Mutating a minibinder against a Bacillota winged-helix DNA-binding domain protein

The target is a winged-helix DNA-binding domain protein from Bacillota.

Target sequence: MKLPMRFRILHLISEKENMGVDEVMEALRPEYGGERQWKRGVIYDHLRALKAVGMIETTDVSLDEKGNLVEKFKITDYGKSRLRYLPEGWSN

Starting minibinder: DIKEFINDIFDDAFDEAFDIVKNGGSKEEIRRAAPSIISKAIRKFRKFRKEEGDDDDDDVIIFYKELEFLEDFFEYYIKKQ

This is the structural model for those sequences.
């Protein structure tokens, strides 16, 4: 049984700082690549929700090669506290 | 302020939910407890907003976004069993 995507994204960001939507998409491809929810817009909405509730915060804003704004994130102390509710093997 | 209080509400809610899971609670025990845990969080939030005179709709949005994480937690552990 896969983690809820929002918790899986939080876990990803806990392991590697300065991740944005594209990095998260690529990291999730092996687990979620065949699923309807594996879409840039869905993942972006999850990142915004995590930020809104204070579990992640913006570390960087830059431009990609097309000139689009790219936001990167890191986990907060509050976000780290939410990882302890993940099943054994995810938050150790 | 209000954000810290929201964090505290969900600290308590997640802890209560996880205690059921840690103690080997069945999917039925989790399913039965979930409405109570959720309604308790909502009551605490409404009471605090009333006492503090908080009329900011953004606070409501933040609260319900984190409530979705709690619901994901319940759904995951019910299905995992």
């Amino acid at each position: 049984m896969k983690l809820p995507m929002r918790f899986r994204i939080l876990h990803l960001i806990s392991e590697k700082e300065n991740m944005g939507v594209d990095e998260v998409m690529e990291a999730l491809r092996p687990e979620y690549g065949g699923e309807r929810q594996w879409k840039r817009g869905v993942i972006y909405d999850h990142l915004r929700a995590l930020k809104a509730v204070g579990m992640i915060e913006t570390t960087d804003v830059s431009l990609d090669e097309k000139g689009n704004l790219v936001e990167k994130f890191k986990i907060t102390d509050y976000g780290k506290s939410r990882l302890r509710y993940l099943p054994e093997g995810w938050s150790n | 302020d209000i954000k810290e209080f929201i964090n505290d509400i969900f600290d308590d809610a997640f802890d209560e939910a996880f205690d059921i899971v840690k103690n080997g609670g069945s999917k039925e025990e989790i399913r039965r407890a979930a409405p109570s845990i959720i309604s308790k969080a909502i009551r605490k939030f409404r009471k605090f907003r009333k006492e503090e005179g908080d009329d900011d709709d953004d606070d409501v949005i933040i609260f319900y976004k984190e409530l979705e994480f709690l619901e994901d937690f319940f759904e995951y552990y019910i299905k995992k069993q």

All structures and outcomes here come from computational prediction, and none has been tested in an experiment.

The first variant is F14L, in the binder's first helix, and it underperforms the starting design in silico by a wide margin. In the starting design, our baseline, F14 rests against the target's F7, R82 and Y85. With leucine, the model cannot place the binder on the target with any confidence. Leucine is still hydrophobic, but it is smaller and has no flat face, so the likely lesson is that this spot needs a ring to span the target's aromatic side chains and the arginine.

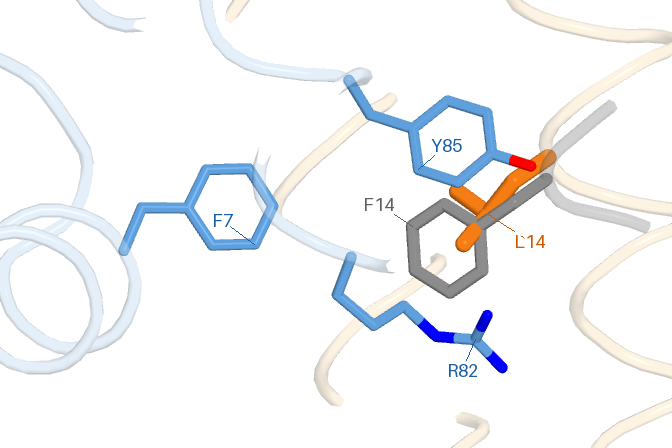
F14L beside the target's F7, R82 and Y85, with the old side chain in gray, the new one in orange and target residues in blue. Only one of the repeated predictions is pictured each time, with dashes for its possible hydrogen bonds; the text follows the consensus of the predictions, so the two can differ.

Next come N7V and D11Q together, both in the first helix, and predicted binding is weaker. Valine keeps the contact that N7 makes with the target's Y78. Glutamine, however, gives up D11's salt bridge to the target's R82 and hydrogen bonds to Y85 instead. The binder's E66 also loses touch with the target's M55, and its D72 with the target's F7. Leaving R82 may be the problem, but valine is also a poorer fit for a helix than many residues, and the two effects cannot be separated.

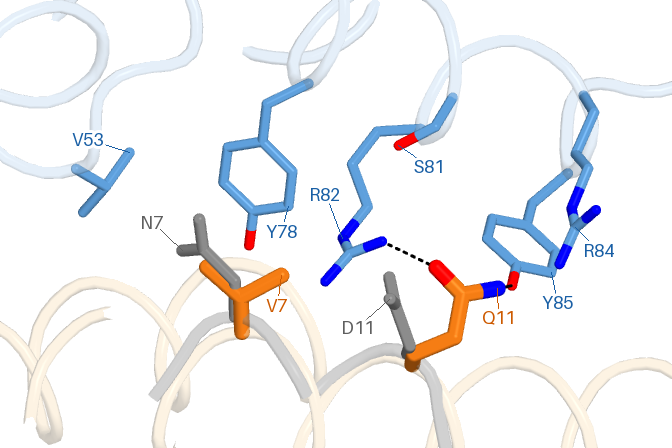
D11Q and N7V with the target's Y78, R82 and Y85.

Pairing F14I with F73M, in the third helix, is expected to hurt badly. The baseline has both phenylalanines against the target's Y85, with F14 also reaching F7 and R82, whereas the variant yields no reliable bound structure. Since replacing F14 alone with an aliphatic residue has already had that effect, this says little about methionine at 73.

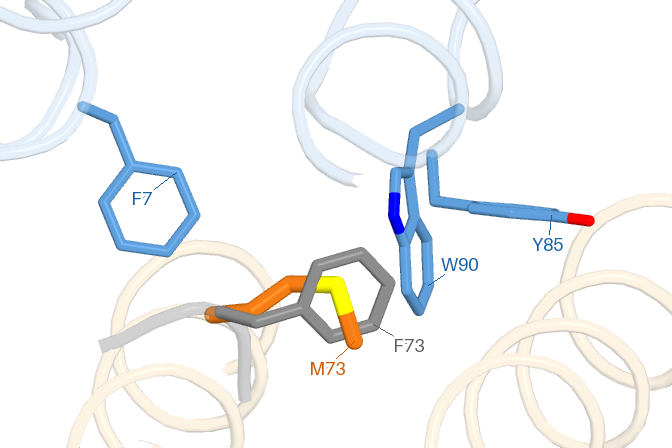
F73M with the target's F7, Y85 and W90.

F73S with K80A, both in the third helix, is predicted to destabilize the complex severely, and again the binding mode becomes uncertain. K80 only grazes the target's M1 and P87, while F73 lies against Y85. Exchanging a large ring for a small polar serine is therefore the more plausible cause, although neither mutation is tried alone.

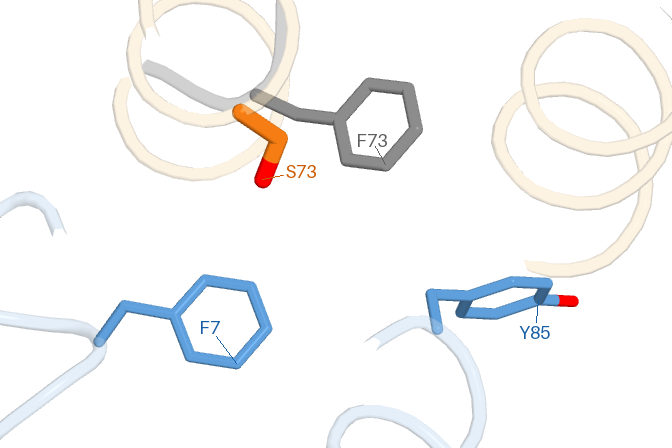
F73S with the target's F7 and Y85.

With F18I, one turn along the first helix from F14, the modelled interface deteriorates. Isoleucine still touches the target's Y85, as phenylalanine does, and the binder's I62 even picks up the target's V53, so the contacts do not explain the drop. Perhaps a branched aliphatic side chain covers the tyrosine less well than a ring.

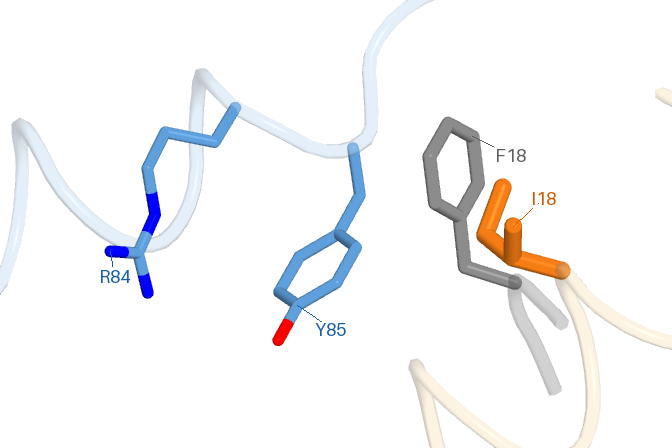
F18I next to the target's R84 and Y85.

D11N leaves predicted binding essentially unchanged, and the baseline keeps its aspartate. The salt bridge to the target's R82 becomes a hydrogen bond to the same arginine. Asparagine is nearly the same size and shape as aspartate, which suggests that reaching R82 with a short polar group matters more than carrying a charge.

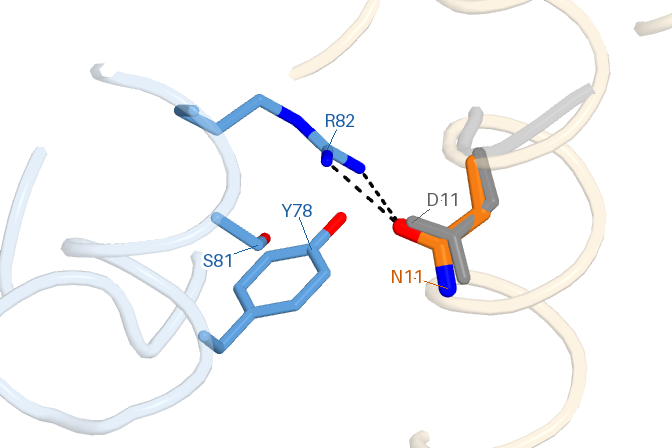
D11N with the target's Y78, S81 and R82.

The combination of K3M and D11E, both in the first helix, underperforms in silico. The binder's position 3 is marginal either way, skimming the target's A52 and V53. Glutamate keeps the charge at 11 but is a carbon longer, and its salt bridge goes to the target's R84 instead of R82. Elsewhere, the binder's N7 gains a hydrogen bond to the target's Y78 and I62 meets the target's V53, while E66 and D72 lose the target's M55 and F7, respectively. This fits a preference for a short residue at 11, though K3M may contribute.

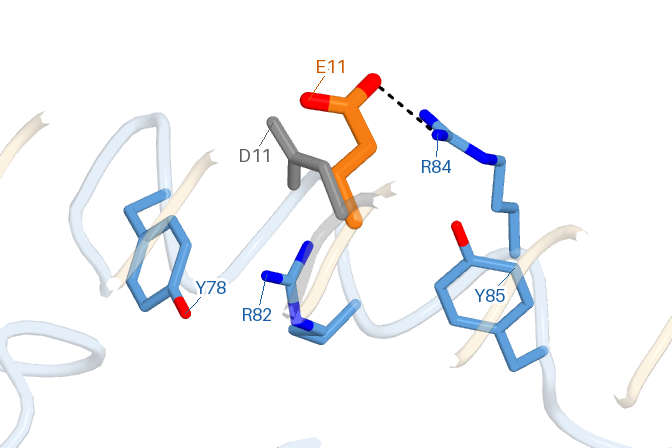
D11E among the target's Y78, R82, R84 and Y85.

Reversing a charge in the third helix with E68K is expected to hurt. E68 forms a salt bridge with the target's R6, whereas lysine makes only glancing contact with it. The binder's E66 also slips off the target's V53, and D72 off the target's F7. Putting a positive charge beside an arginine is a reasonable explanation.

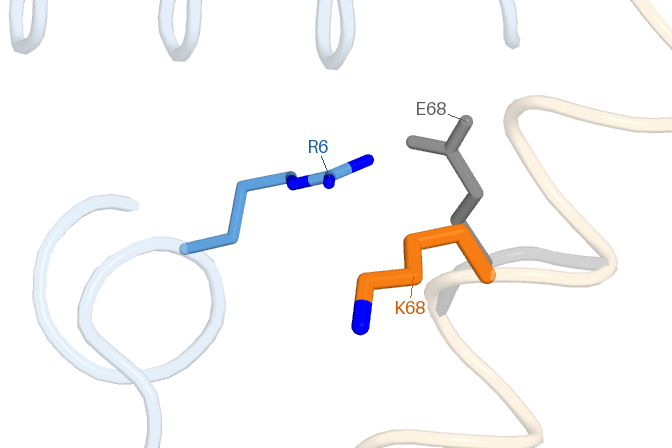
E68K beside the target's R6.

Predicted binding is also weaker with D11Y. The salt bridge to the target's R82 disappears, and tyrosine merely brushes R82, R84 and Y85. The binder's K65 gains the target's A52, while E66 loses the target's M55. The ring apparently finds no snug surface to make up for the polar interaction it displaces.

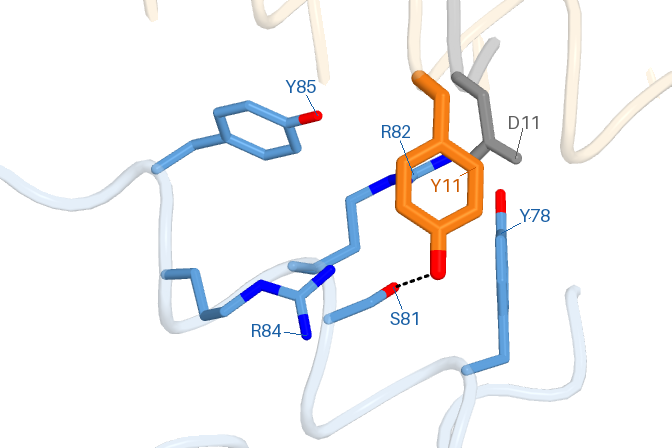
D11Y with the target's R82, R84 and Y85.

K65Y, in the third helix, improves the modelled interface and becomes the new baseline. Lysine touches just the target's A49, but tyrosine lies across A49, A52 and V53. These small nonpolar side chains form a helical surface that probably suits a broad ring better than a flexible, charged chain. The neighbours adjust too: the binder's I62, F69 and F73 gain the target's V53, R82 and F7, respectively. The variant comes out ahead despite losing the salt bridges from D15 to the target's R84 and from E66 to R82, along with E66's contact with M55.

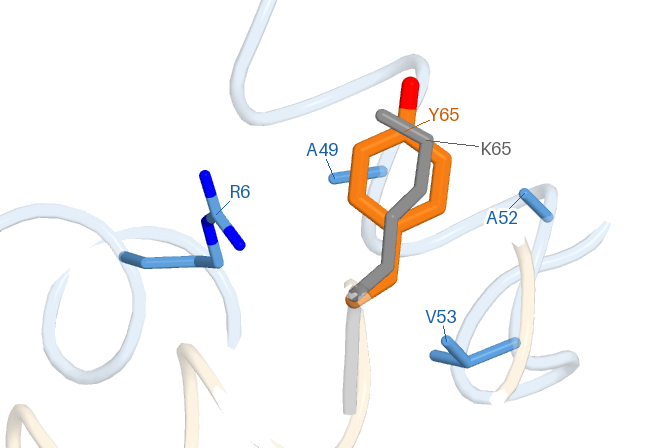
K65Y with the target's R6, A49, A52 and V53.

On that background, F10I in the first helix is predicted to destabilize the complex substantially. The binder's F10 has only faint contact with the target's Y78 and R82, and isoleucine keeps a faint one with R82, so direct contacts hardly account for the drop. Other residues shift, though. The binder's F69 trades the target's R82 for L50, F73 loses the target's F7, and E66 regains its salt bridge. F10 may support the side chains that do the binding, a reminder that a residue with little target contact is not necessarily free to change.

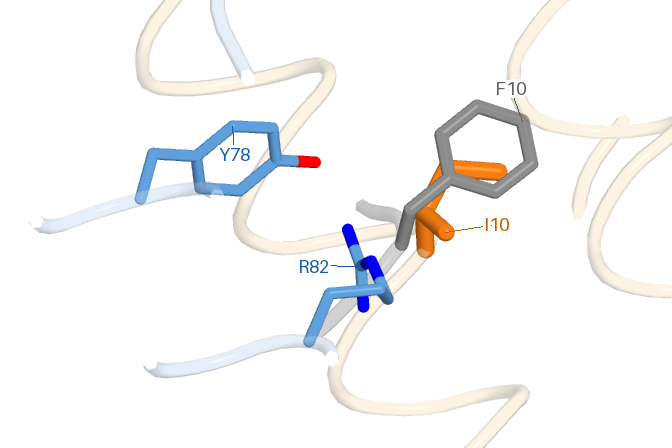
F10I near the target's Y78 and R82.

When F14L is combined with E68R, predicted binding is far weaker than for the baseline. Leucine retains the target's R82 and Y85 but no longer reaches the target's F7. Arginine at 68 lies against the target's R6, turning a salt bridge into a close pairing of like charges. The binder's N7 gains a hydrogen bond to the target's Y78, and E66 loses its packing against Y78 while recovering R82. The binder's K3 also drops a hydrogen bond to the backbone of the target's V53. Both mutations resemble earlier unfavorable ones, so both may share the blame.

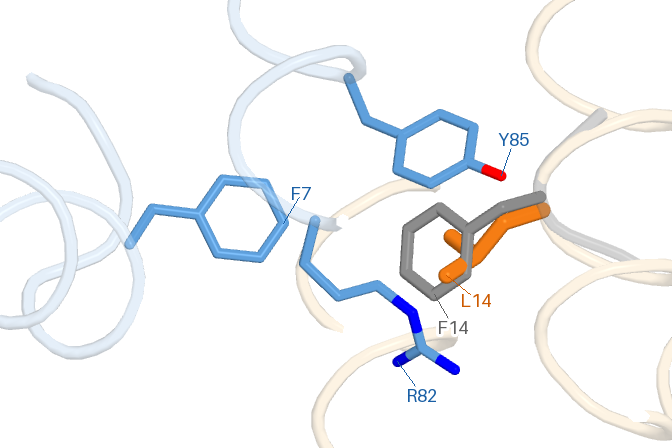
F14L with the target's F7, R82 and Y85.

F69M, in the third helix, outperforms the baseline in silico and is carried forward alongside K65Y. Phenylalanine here contacts the target's R6, F7, L10, M55 and R82. Methionine keeps R6, F7 and M55, lets go of L10 and R82, and reaches L50. Meanwhile, the binder's E66 restores its salt bridge with R82, and D15 settles against the target's Y85. My reading is that a flexible hydrophobic chain fits this pocket better than a rigid ring, and may leave R82 freer to pair with the glutamate.

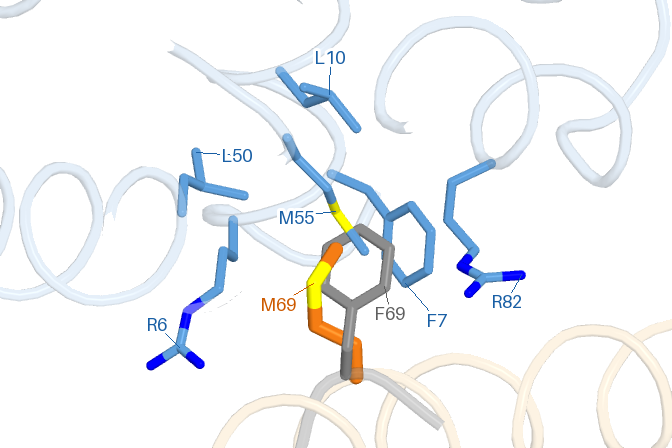
F69M among the target's R6, F7, L10, L50, M55 and R82.

The modelled interface deteriorates sharply with E66I, also in the third helix. E66 sits against the target's V53 and Y78, hydrogen bonds to Y78 and forms the salt bridge with R82. Isoleucine keeps only V53. The binder's F14 also loses the target's R82, D15 loses its packing against Y85, and K3 loses its bond to the V53 backbone, although the backbone of the binder's Y65 gains a hydrogen bond to the target's R6. The carboxylate seems to hold Y78 and R82 in a way a nonpolar side chain cannot.

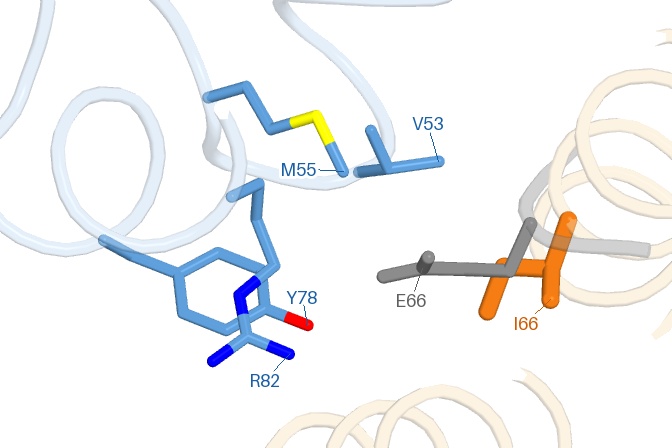
E66I with the target's V53, M55, Y78 and R82.

Leucine at the same position, E66L, is expected to hurt as well, though less. It too touches only the target's V53, with the same gains and losses elsewhere, which again points to the missing polar interactions. The contacts do not distinguish the two variants, but leucine's greater comfort in a helix could explain its smaller penalty.

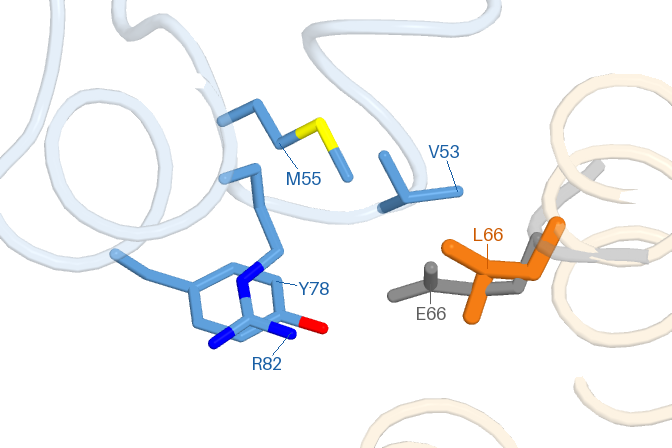
E66L with the target's V53, M55, Y78 and R82.

N7Q in the first helix, together with G25A in a loop, is predicted to stabilize the complex, and both join the baseline. Glutamine leans on the target's Y78 just as asparagine does, and position 25 has no lasting target contact before or after. Hydrogen bonds from the binder's K3 and Y77 to the backbone of the target's V53 and Y85 actually disappear, so the contacts offer no clear reason for the gain. Glutamine favors helices more than asparagine does, and alanine may stiffen the loop, but neither mutation can be credited on its own.

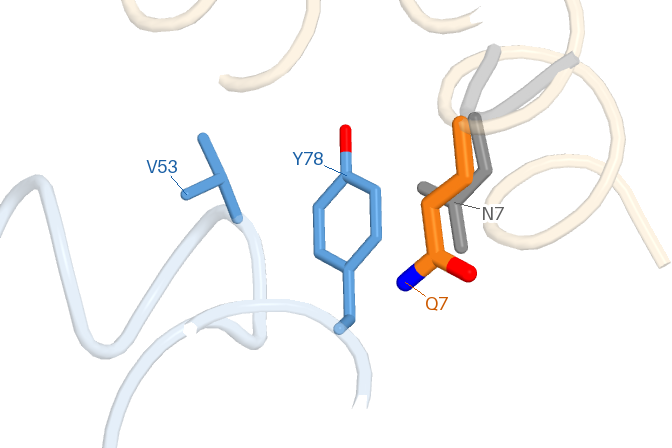
N7Q near the target's V53 and Y78.

E68Q makes no appreciable difference in silico, so glutamate stays. The salt bridge with the target's R6 becomes a hydrogen bond. Taken with the lysine and arginine variants, this suggests that position 68 can be acidic or neutral and polar, but is poorly suited to a positive charge.

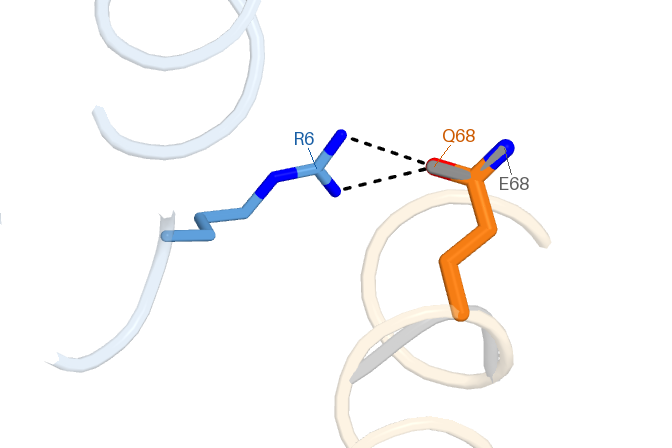
E68Q beside the target's R6.

The best design overall carries N7Q, G25A, K65Y and F69M. It far outperforms the starting design in silico, and its interface is predicted with confidence.

Final minibinder: DIKEFIQDIFDDAFDEAFDIVKNGASKEEIRRAAPSIISKAIRKFRKFRKEEGDDDDDDVIIFYYELEMLEDFFEYYIKKQ

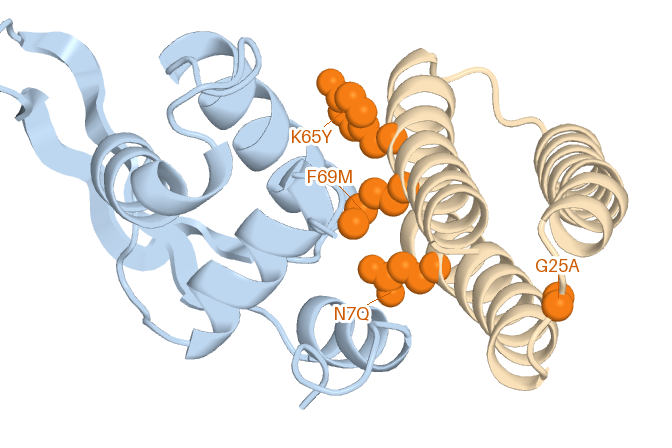
The final complex, with the target in pale blue, the binder in pale orange and the side chains that differ from the start as orange spheres.

For this target, the predictions favor a hydrophobic centre supplied by the binder's first and third helices. They favor phenylalanine at 14 against the target's F7, R82 and Y85, at 18 against Y85, and at 10, probably as support. Phenylalanine at 73, against the target's F7 and Y85, also looks worth keeping, though it is only changed alongside other mutations. Tyrosine at 65 suits the target's A49 and A52, and methionine at 69 suits the pocket formed by the target's R6, F7, L50 and M55. The binder's Y76 covers the target's N-terminal residues and P87 but is never varied.

Around that centre, the predictions favor well-placed polar partners: glutamate at 66 for the target's Y78 and R82, a short aspartate or asparagine at 11 for R82, and glutamate or glutamine at 68 for R6. Glutamine at 7 and alanine at 25 are supported only as a pair. The changes to avoid, by these predictions, are aliphatic replacements for the rings at 10, 14 and 18, longer or bulkier residues at 11, nonpolar residues at 66, and a positive charge at 68.